User: A tryptophan stands out among the side chains at this site on the target, a sugar ABC transporter substrate-binding protein from Amycolatopsis.

The target sequence is: MLQAQGPTFLPLTADAAARIGASTVLSRAAEADETANACWTSLLAGCSSAARWGLDTRLRRLSEATSVYVGTRWWFSEGSAHRRRVANAQTCIEEAVTEGDGQEFAKAFMGYDHAMACAVVAAGQGHDRHRRS

The starting minibinder, 63 residues long, is: SKKERLERVLKIIESLEKEIEELENEEFEDEDDLSEYKEIYIEFFKNQLKEAKEEAEKILAEL

Modelled complex:
């Protein structure tokens, strides 16, 4: 079932999750993306508050799903650099929302998408190698 | 104010146009895993640019 929503704020994360079969991560990325689009529309309109509320929750759920998929041990060991990059990027998004800064919001989300996609790919490669051995 | 909103949206438009130009002209040397997604990011920013231009048109109609 395809919805014609157009390109999203989390295209790399969604693609990475789909390729490795991380369906919960993919679902959470889609939810975060919908909220990111709503936040973007609000920022363009000069509104600063309601979409932010939902976005925080969606990003947290995405990070939680990712930590479950990759495994807590990996997330805090071999993957810790990825975890920190994702957390830093989320902080940048939250600052952009707080400041009502739409141009910073779009740029920060690209950075978040890149960091999260890298984490998903790195974890998936480890799973594939283990299974193939 | 509507004038302030318009100025904000016009700055967003300019920033998005700059991001698209940088992506179109930049060559990814050592980020091979994500270099294939250059077109996805270009399309992402183009869609956001379209939304920003539509918002600017709405504001102009209200002035």
């Amino acid at each position: 079932m395809l919805q014609a929503q157009g390109p999203t704020f989390l295209p790399l994360t969604a693609d990475a999750a789909a390729r490795i079969g991380a369906s919960t991560v993919l679902s959470r990325a889609a939810e975060a993306d919908e909220t990111a689009n709503a936040c973007w529309t609000s920022l363009l309109a000069g509104c600063s508050s309601a979409a932010r509320w939902g976005l925080d929750t969606r990003l947290r759920r995405l990070s939680e799903a990712t930590s479950v998929y990759v495994g807590t041990r990996w997330w805090f060991s071999e993957g810790s650099a990825h975890r920190r990059r994702v957390a830093n990027a989320q902080t940048c998004i939250e600052e952009a929302v707080t400041e009502g800064d739409g141009q910073e919001f779009a740029k920060a989300f690209m950075g978040y998408d890149h960091a999260m996609a890298c984490a998903v790919v790195a974890a998936g490669q480890g799973h594939d190698r283990h299974r193939r051995s | 104010s509507k004038k302030e909103r318009l100025e904000r949206v016009l700055k967003i438009i300019e920033s998005l146009e700059k991001e698209i130009e940088e992506l179109e002209n930049e060559e990814f040397e050592d980020e091979d895993d994500l270099s294939e997604y250059k077109e996805i990011y270009i399309e992402f920013f183009k869609n956001q640019l379209k939304e920003a231009k539509e918002e600017a048109e709405k504001i102009l109609a209200e002035l």

How is each swap judged?

Advisor: Each trial is compared with the parent, the best design so far. All structures and outcomes here are computed predictions about the interface, not measurements.

User: The first trial swaps binder R to K at position 5, L to K at 16 and Y to W at 41. The start has no reliable placement, so its contacts are unknown. Is binding tighter or looser?

Advisor: Looser, by prediction. The variant cannot be placed reliably either, so contacts offer no explanation.

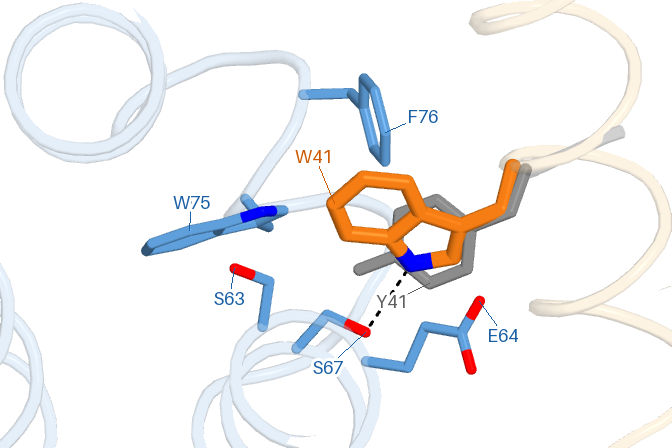
Y to W at 41 near target W75 and F76, with the old binder laid onto the new pose (old side chain gray, new orange, target blue). In every panel, a dashed line is a polar contact in that particular model; the description keeps to bonds found in a majority of the models.

User: Predict the effect of Y to H at position 37, in the binder's second helix, again with no known contacts.

Advisor: Complex formation is predicted to be about unchanged, and the start remains the parent. H37 rests against target L12, apparently to little benefit.

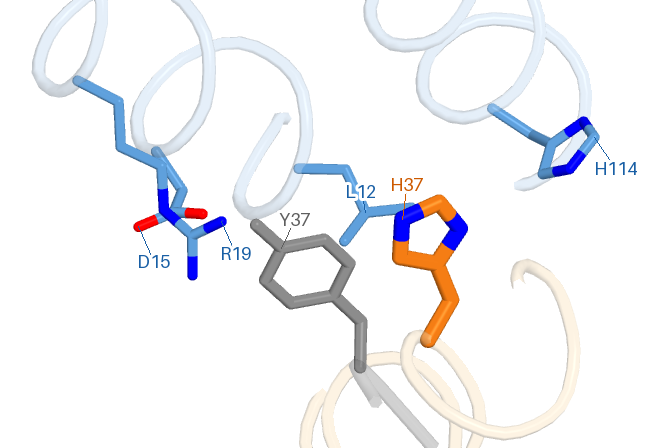
Y to H at 37, with target L12 and H114.

User: Can F to V at position 45, on the same unplaced helix, out-bind the parent?

Advisor: No, it is predicted to fall short. Losing nonpolar bulk may matter, but without a trustworthy pose that is a guess.

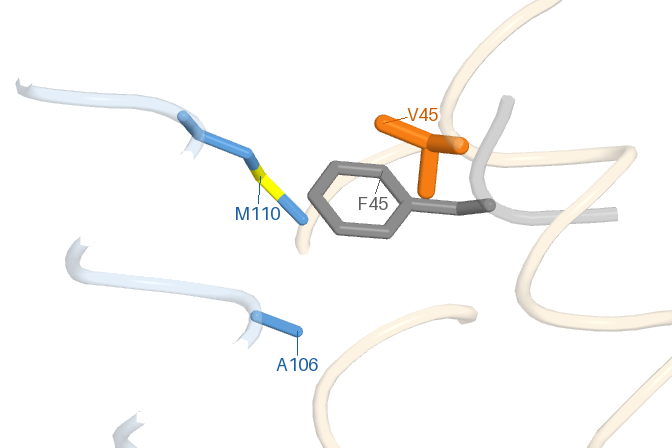
F to V at 45, with target A106 and M110.

User: Does F to W next door, at position 44, make a weaker binder?

Advisor: Yes, weaker as modelled. The placement stays uncertain, so the larger ring's disadvantage is unexplained.

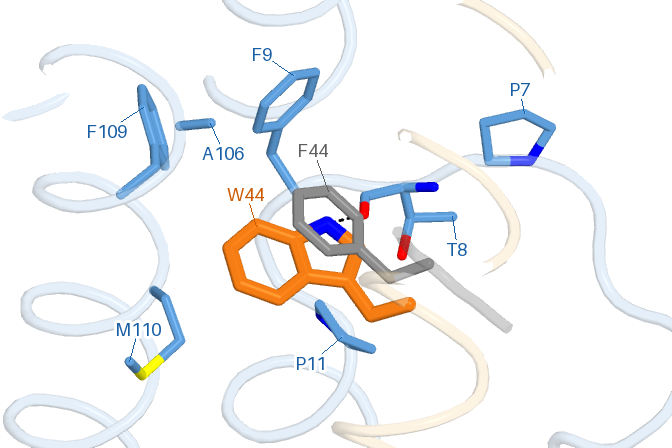
F to W at 44, with target T8, F9 and M110.

User: Would Q to L at position 48, whose contacts are also unknown, outcompete the parent?

Advisor: Yes, by a large predicted margin, and it becomes the parent. The binder now has a defined pose, with L48 against target P7, F9, W40 and A106. Leucine probably suits this nonpolar patch because it can be buried without stripping water from a polar amide.

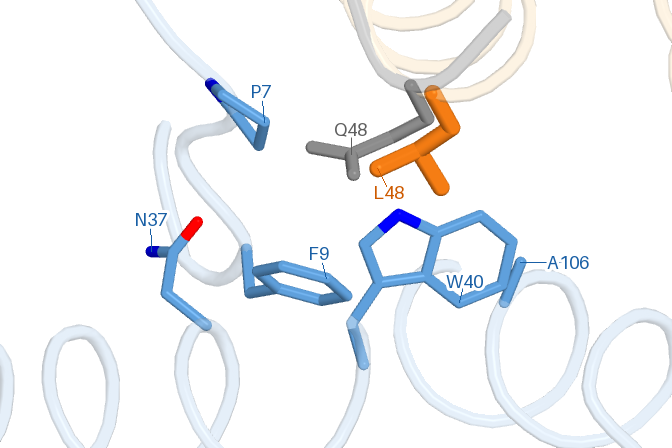
Q to L at 48, with target P7, F9, W40 and A106.

User: Next come R to K at position 8, L to H at 34 and F to L at 44. Binder R8 grazes target L43 through G46, L34 has no lasting contact, and F44 lies on target T8 and F9. Tighter or looser?

Advisor: Predicted binding is looser. K8 grazes only target G46, H34 brushes target H114, and the new leucine keeps target T8 but loses F9. Lost aromatic packing is a plausible cause, though no swap is isolated.

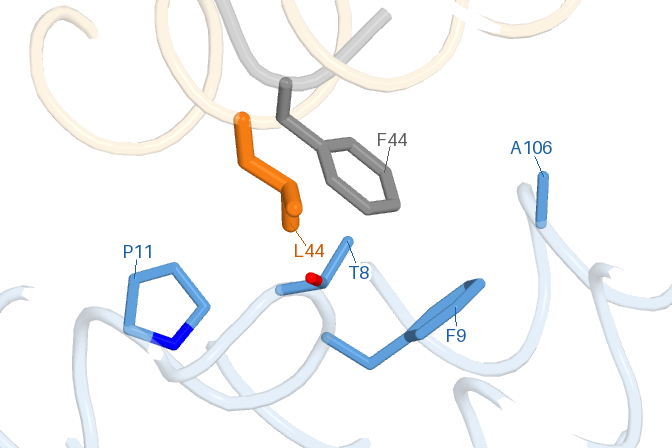
F to L at 44, with target T8 and F9.

User: Predict the outcome of S to G at position 15, D to E at 32 and E to Q at 55. Binder S15 sits against target Q103, D32 has no steady partner, and E55 meets target L44.

Advisor: Complex formation is predicted to be favoured, and all three swaps carry forward. G15 only skims target Q103, E32 remains free, and Q55 keeps target L44. A neutral amide may suit that nonpolar neighbour better than a charge, but the credit cannot be divided.

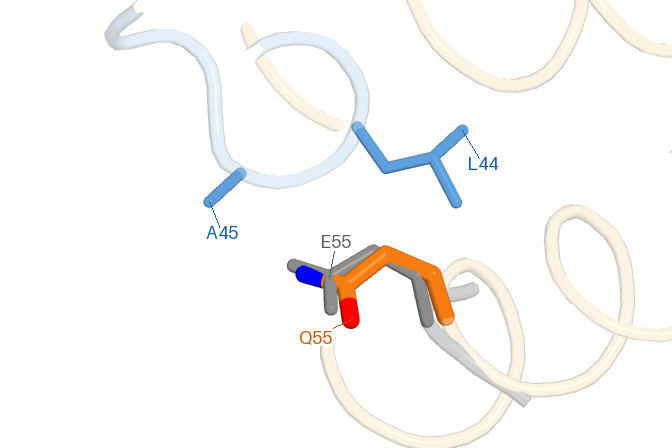
E to Q at 55, with target L44 and A45.

User: Take L to I at position 23, I to Q at 40 and E to Q at 51. Binder L23 touches target M110, I40 covers target P11 and L12, and E51 hydrogen-bonds to target W40. Can this out-bind the parent?

Advisor: No, it falls short in the prediction. Q51 keeps the hydrogen bond, but I23 loses contact and Q40 merely brushes target L12. Binder F44 gains target M110, while binder Y41 loses hydrogen bonds to target D113 and the H114 backbone. Those lost bonds and the thinner packing at 23 and 40 may all contribute.

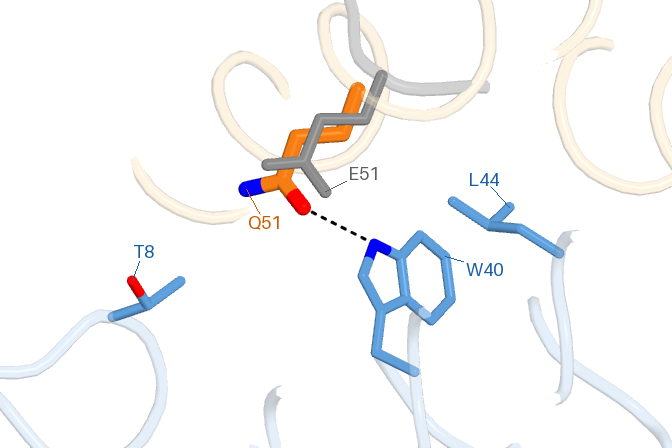
E to Q at 51, with target T8, W40 and L44.

User: Consider L to F at position 34, L to Q at 48 and Q to K at 55. Binder L34 grazes target H114, L48 nestles among target F9, W40 and A106, and Q55 meets target L44. Is this a weaker binder?

Advisor: Yes, far weaker by prediction. F34 still grazes target H114, and K55 adds target A45. Q48 keeps target F9 and W40, even hydrogen-bonding to the latter, but loses A106. That bond probably cannot repay the cost of burying a polar group, though the other swaps may hurt too.

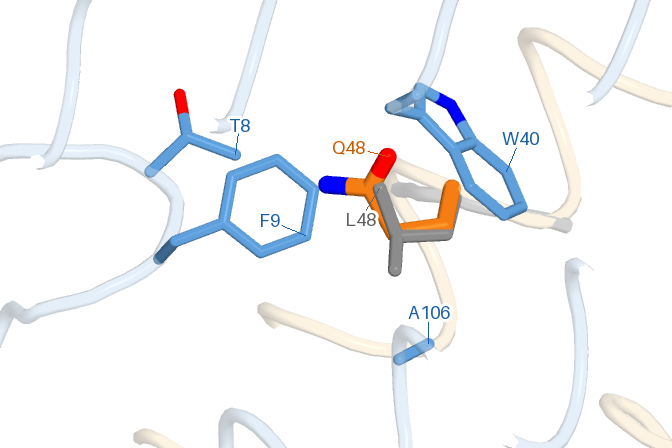
L to Q at 48, with target F9, W40 and A106.

User: Now G to S at position 15 joins L to F at 34 and Q to K at 55. The old residues skim target Q103, graze H114 and rest on L44, respectively. Would this outcompete the parent?

Advisor: No, it is expected to lose. S15 packs against target Q103, but binder E19 loses its hydrogen bond there. F34 has no stable contact, and K55 touches target L44 and A45. The previous trial shares two of these swaps and falls further, which suggests that glutamine at 48 carries its own cost.

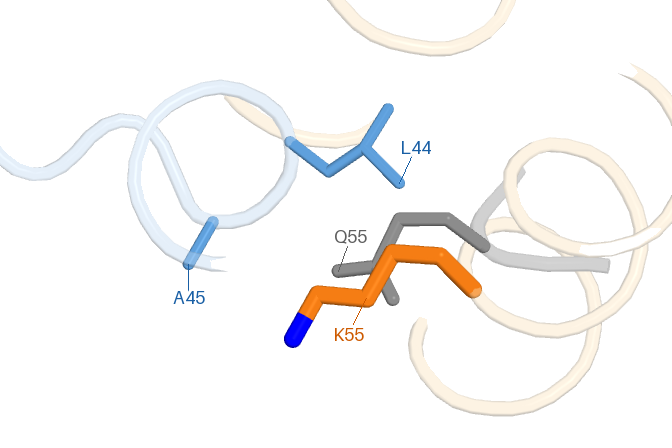
Q to K at 55, with target L44 and A45.

User: What of E to Q at position 19, I to Q at 40 and L to F at 48? Binder E19 hydrogen-bonds to target Q103 and forms a salt bridge with K107. I40 covers target P11 and L12, and L48 meets target F9, W40 and A106. Tighter or looser?

Advisor: Much looser, as computed. Q19 loses both polar links, and Q40 hardly reaches target L12. F48 keeps leucine's partners and adds target P7, yet binder L16 leaves target W40 and binder Y41 loses its bond to target D113. The ring may crowd the patch, but any of the swaps could contribute.

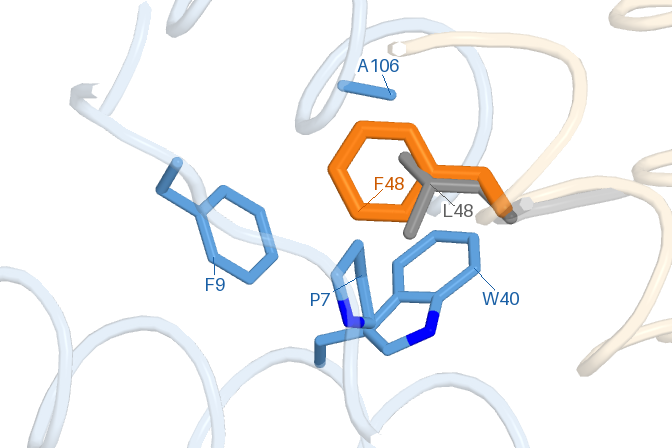
L to F at 48, with target P7, F9, W40 and A106.

User: Predict the outcome of L to M alone at position 48, where leucine touches target F9, W40 and A106.

Advisor: Complex formation is predicted to be disfavoured. M48 keeps those partners and adds target P7, so the contacts alone do not explain it. Perhaps branched leucine fits more snugly, or flexible methionine costs more to hold still.

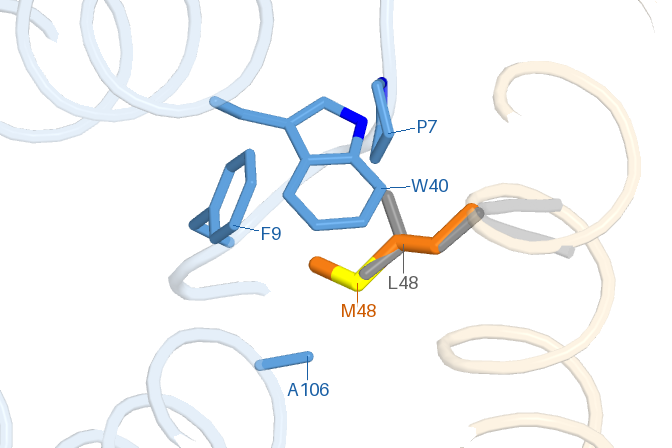
L to M at 48, with target P7, F9, W40 and A106.

User: Binder I40 lies over target P11 and L12. Can I to G at position 40 out-bind the parent?

Advisor: No, it is predicted to fall far short. G40 makes no lasting contact, and binder Y41 loses its bond to the target H114 backbone. Glycine removes the nonpolar side chain and probably also loosens the helix that positions Y41.

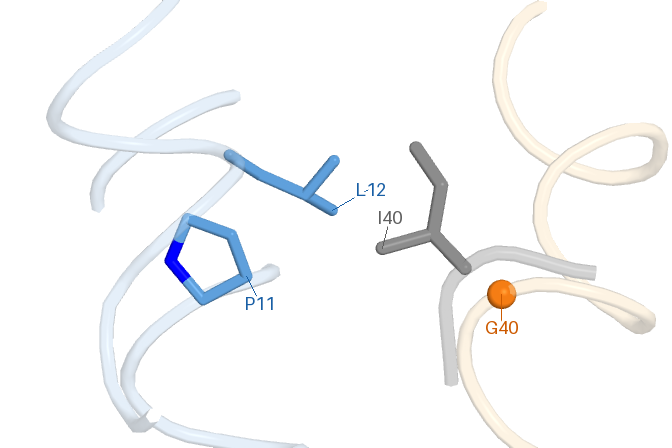
I to G at 40, with target P11 and L12.

User: Take I to D at position 12, D to P at 33 and I to V at 40. Binder I12 touches target W40, L44 and G102, D33 brushes target H114, and I40 covers target P11 and L12. Is this a weaker binder?

Advisor: It is predicted to be stronger, in fact, and becomes the parent. D12 keeps target G102 and hydrogen-bonds to the G102 and Q103 backbone, despite the like charge of target D101 nearby. P33 meets target C118, and V40 keeps both partners. Binder E32 gains a hydrogen bond to target H114 and binder L34 reaches target A117, while binder Y37 leaves target L12. The backbone bonds and a stiffer, better seated loop may both help, but neither is isolated.

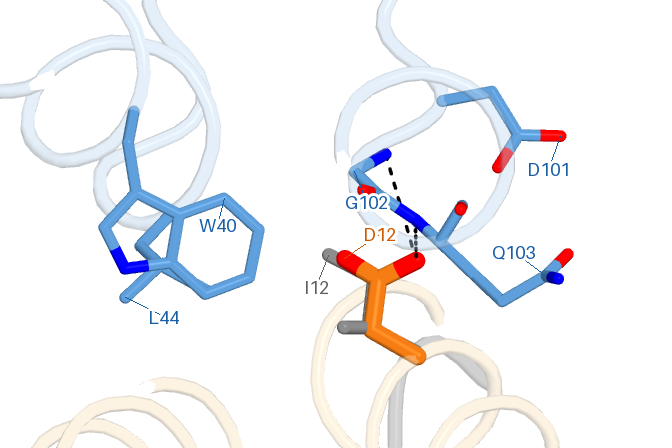
I to D at 12, with target D101, G102 and Q103.

User: Would R to K at position 5, E to A at 26 and Y to T at 37 outcompete the parent? Binder R5 skims target A45, E26 has no steady partner, and Y37 leans on target H114.

Advisor: Plausibly not; the predictions look evenly matched, so the parent stays. K5 skims target A45 and G46, A26 remains free, and T37 trades target H114 for L12. Binder L34 loses target C118. These changes may be minor or may cancel.

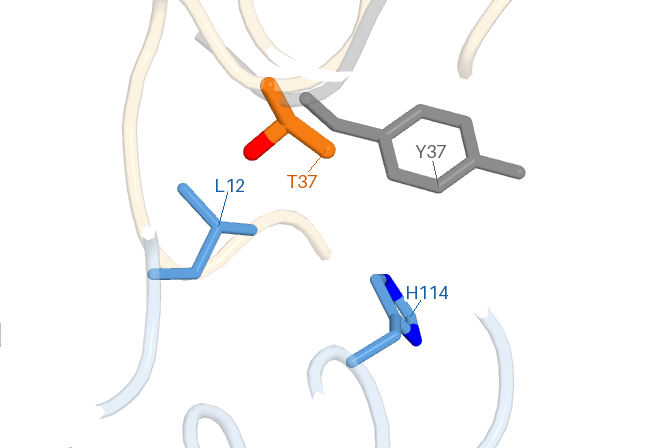
Y to T at 37, with target L12 and H114.

User: And R to K at position 5 alone, where arginine just reaches target A45: tighter or looser?

Advisor: Neither; predicted binding is about the same, and the parent stays. K5 lightly touches target A45 and G46, probably too peripheral a contact for the choice of positive side chain to matter.

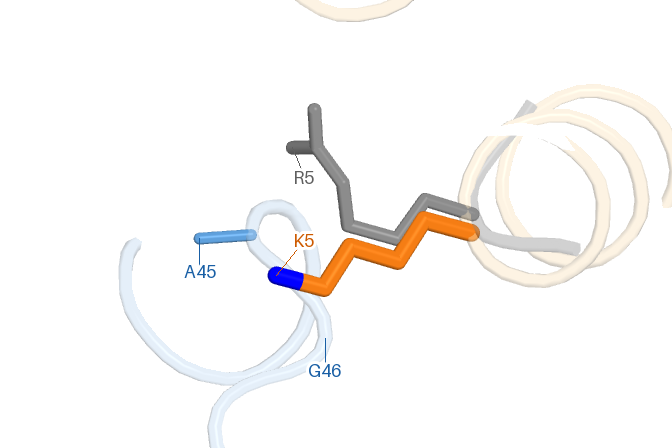
R to K at 5, with target A45 and G46.

User: Which design is best overall?

Advisor: The best carries I to D at position 12, S to G at 15, D to E at 32, D to P at 33, I to V at 40, Q to L at 48 and E to Q at 55. It is predicted to bind far better than the start, with a confidently modelled interface.

Its sequence is: SKKERLERVLKDIEGLEKEIEELENEEFEDEEPLSEYKEVYIEFFKNLLKEAKEQAEKILAEL

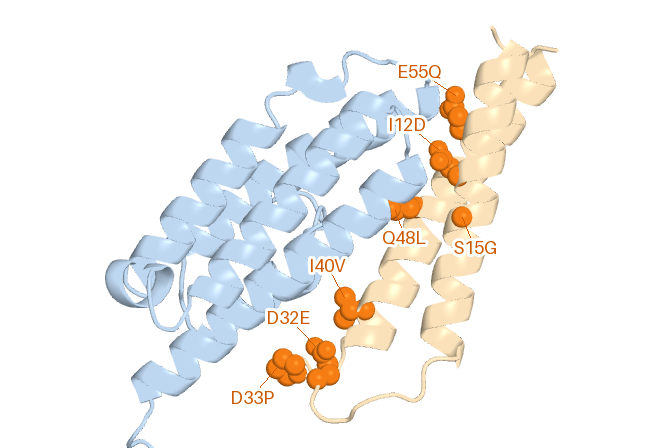
The whole final complex, with the target pale blue, the binder pale orange and side chains that differ from the start as orange spheres.

User: What does this target want from a binder?

Advisor: The predictions favour a nonpolar face on the second helix. The clearest preference is leucine at 48, against target F9, W40 and A106. Position 40 suits isoleucine or valine over target P11 and L12. Phenylalanine is favoured at 44, on target T8, F9 and A106, and at 45, on target A106, K107 and M110, though the single swaps there come from uncertain poses.

Polar links surround that face: binder Y41 to target D113 and H114, binder E19 to target Q103 and K107, binder D12 to the target G102 and Q103 backbone, and binder E51 to target W40. The binder loop from 32 to 34 covers target H114, A117 and C118. These positions change only in combinations, so their individual worth is less certain, while 5 and 37 appear tolerant.

The predictions disfavour glutamine or methionine at 48 and glycine at 40. More tentatively, they argue against glutamine at 19 or 40, leucine at 44, phenylalanine at 48, and phenylalanine at 34 paired with lysine at 55.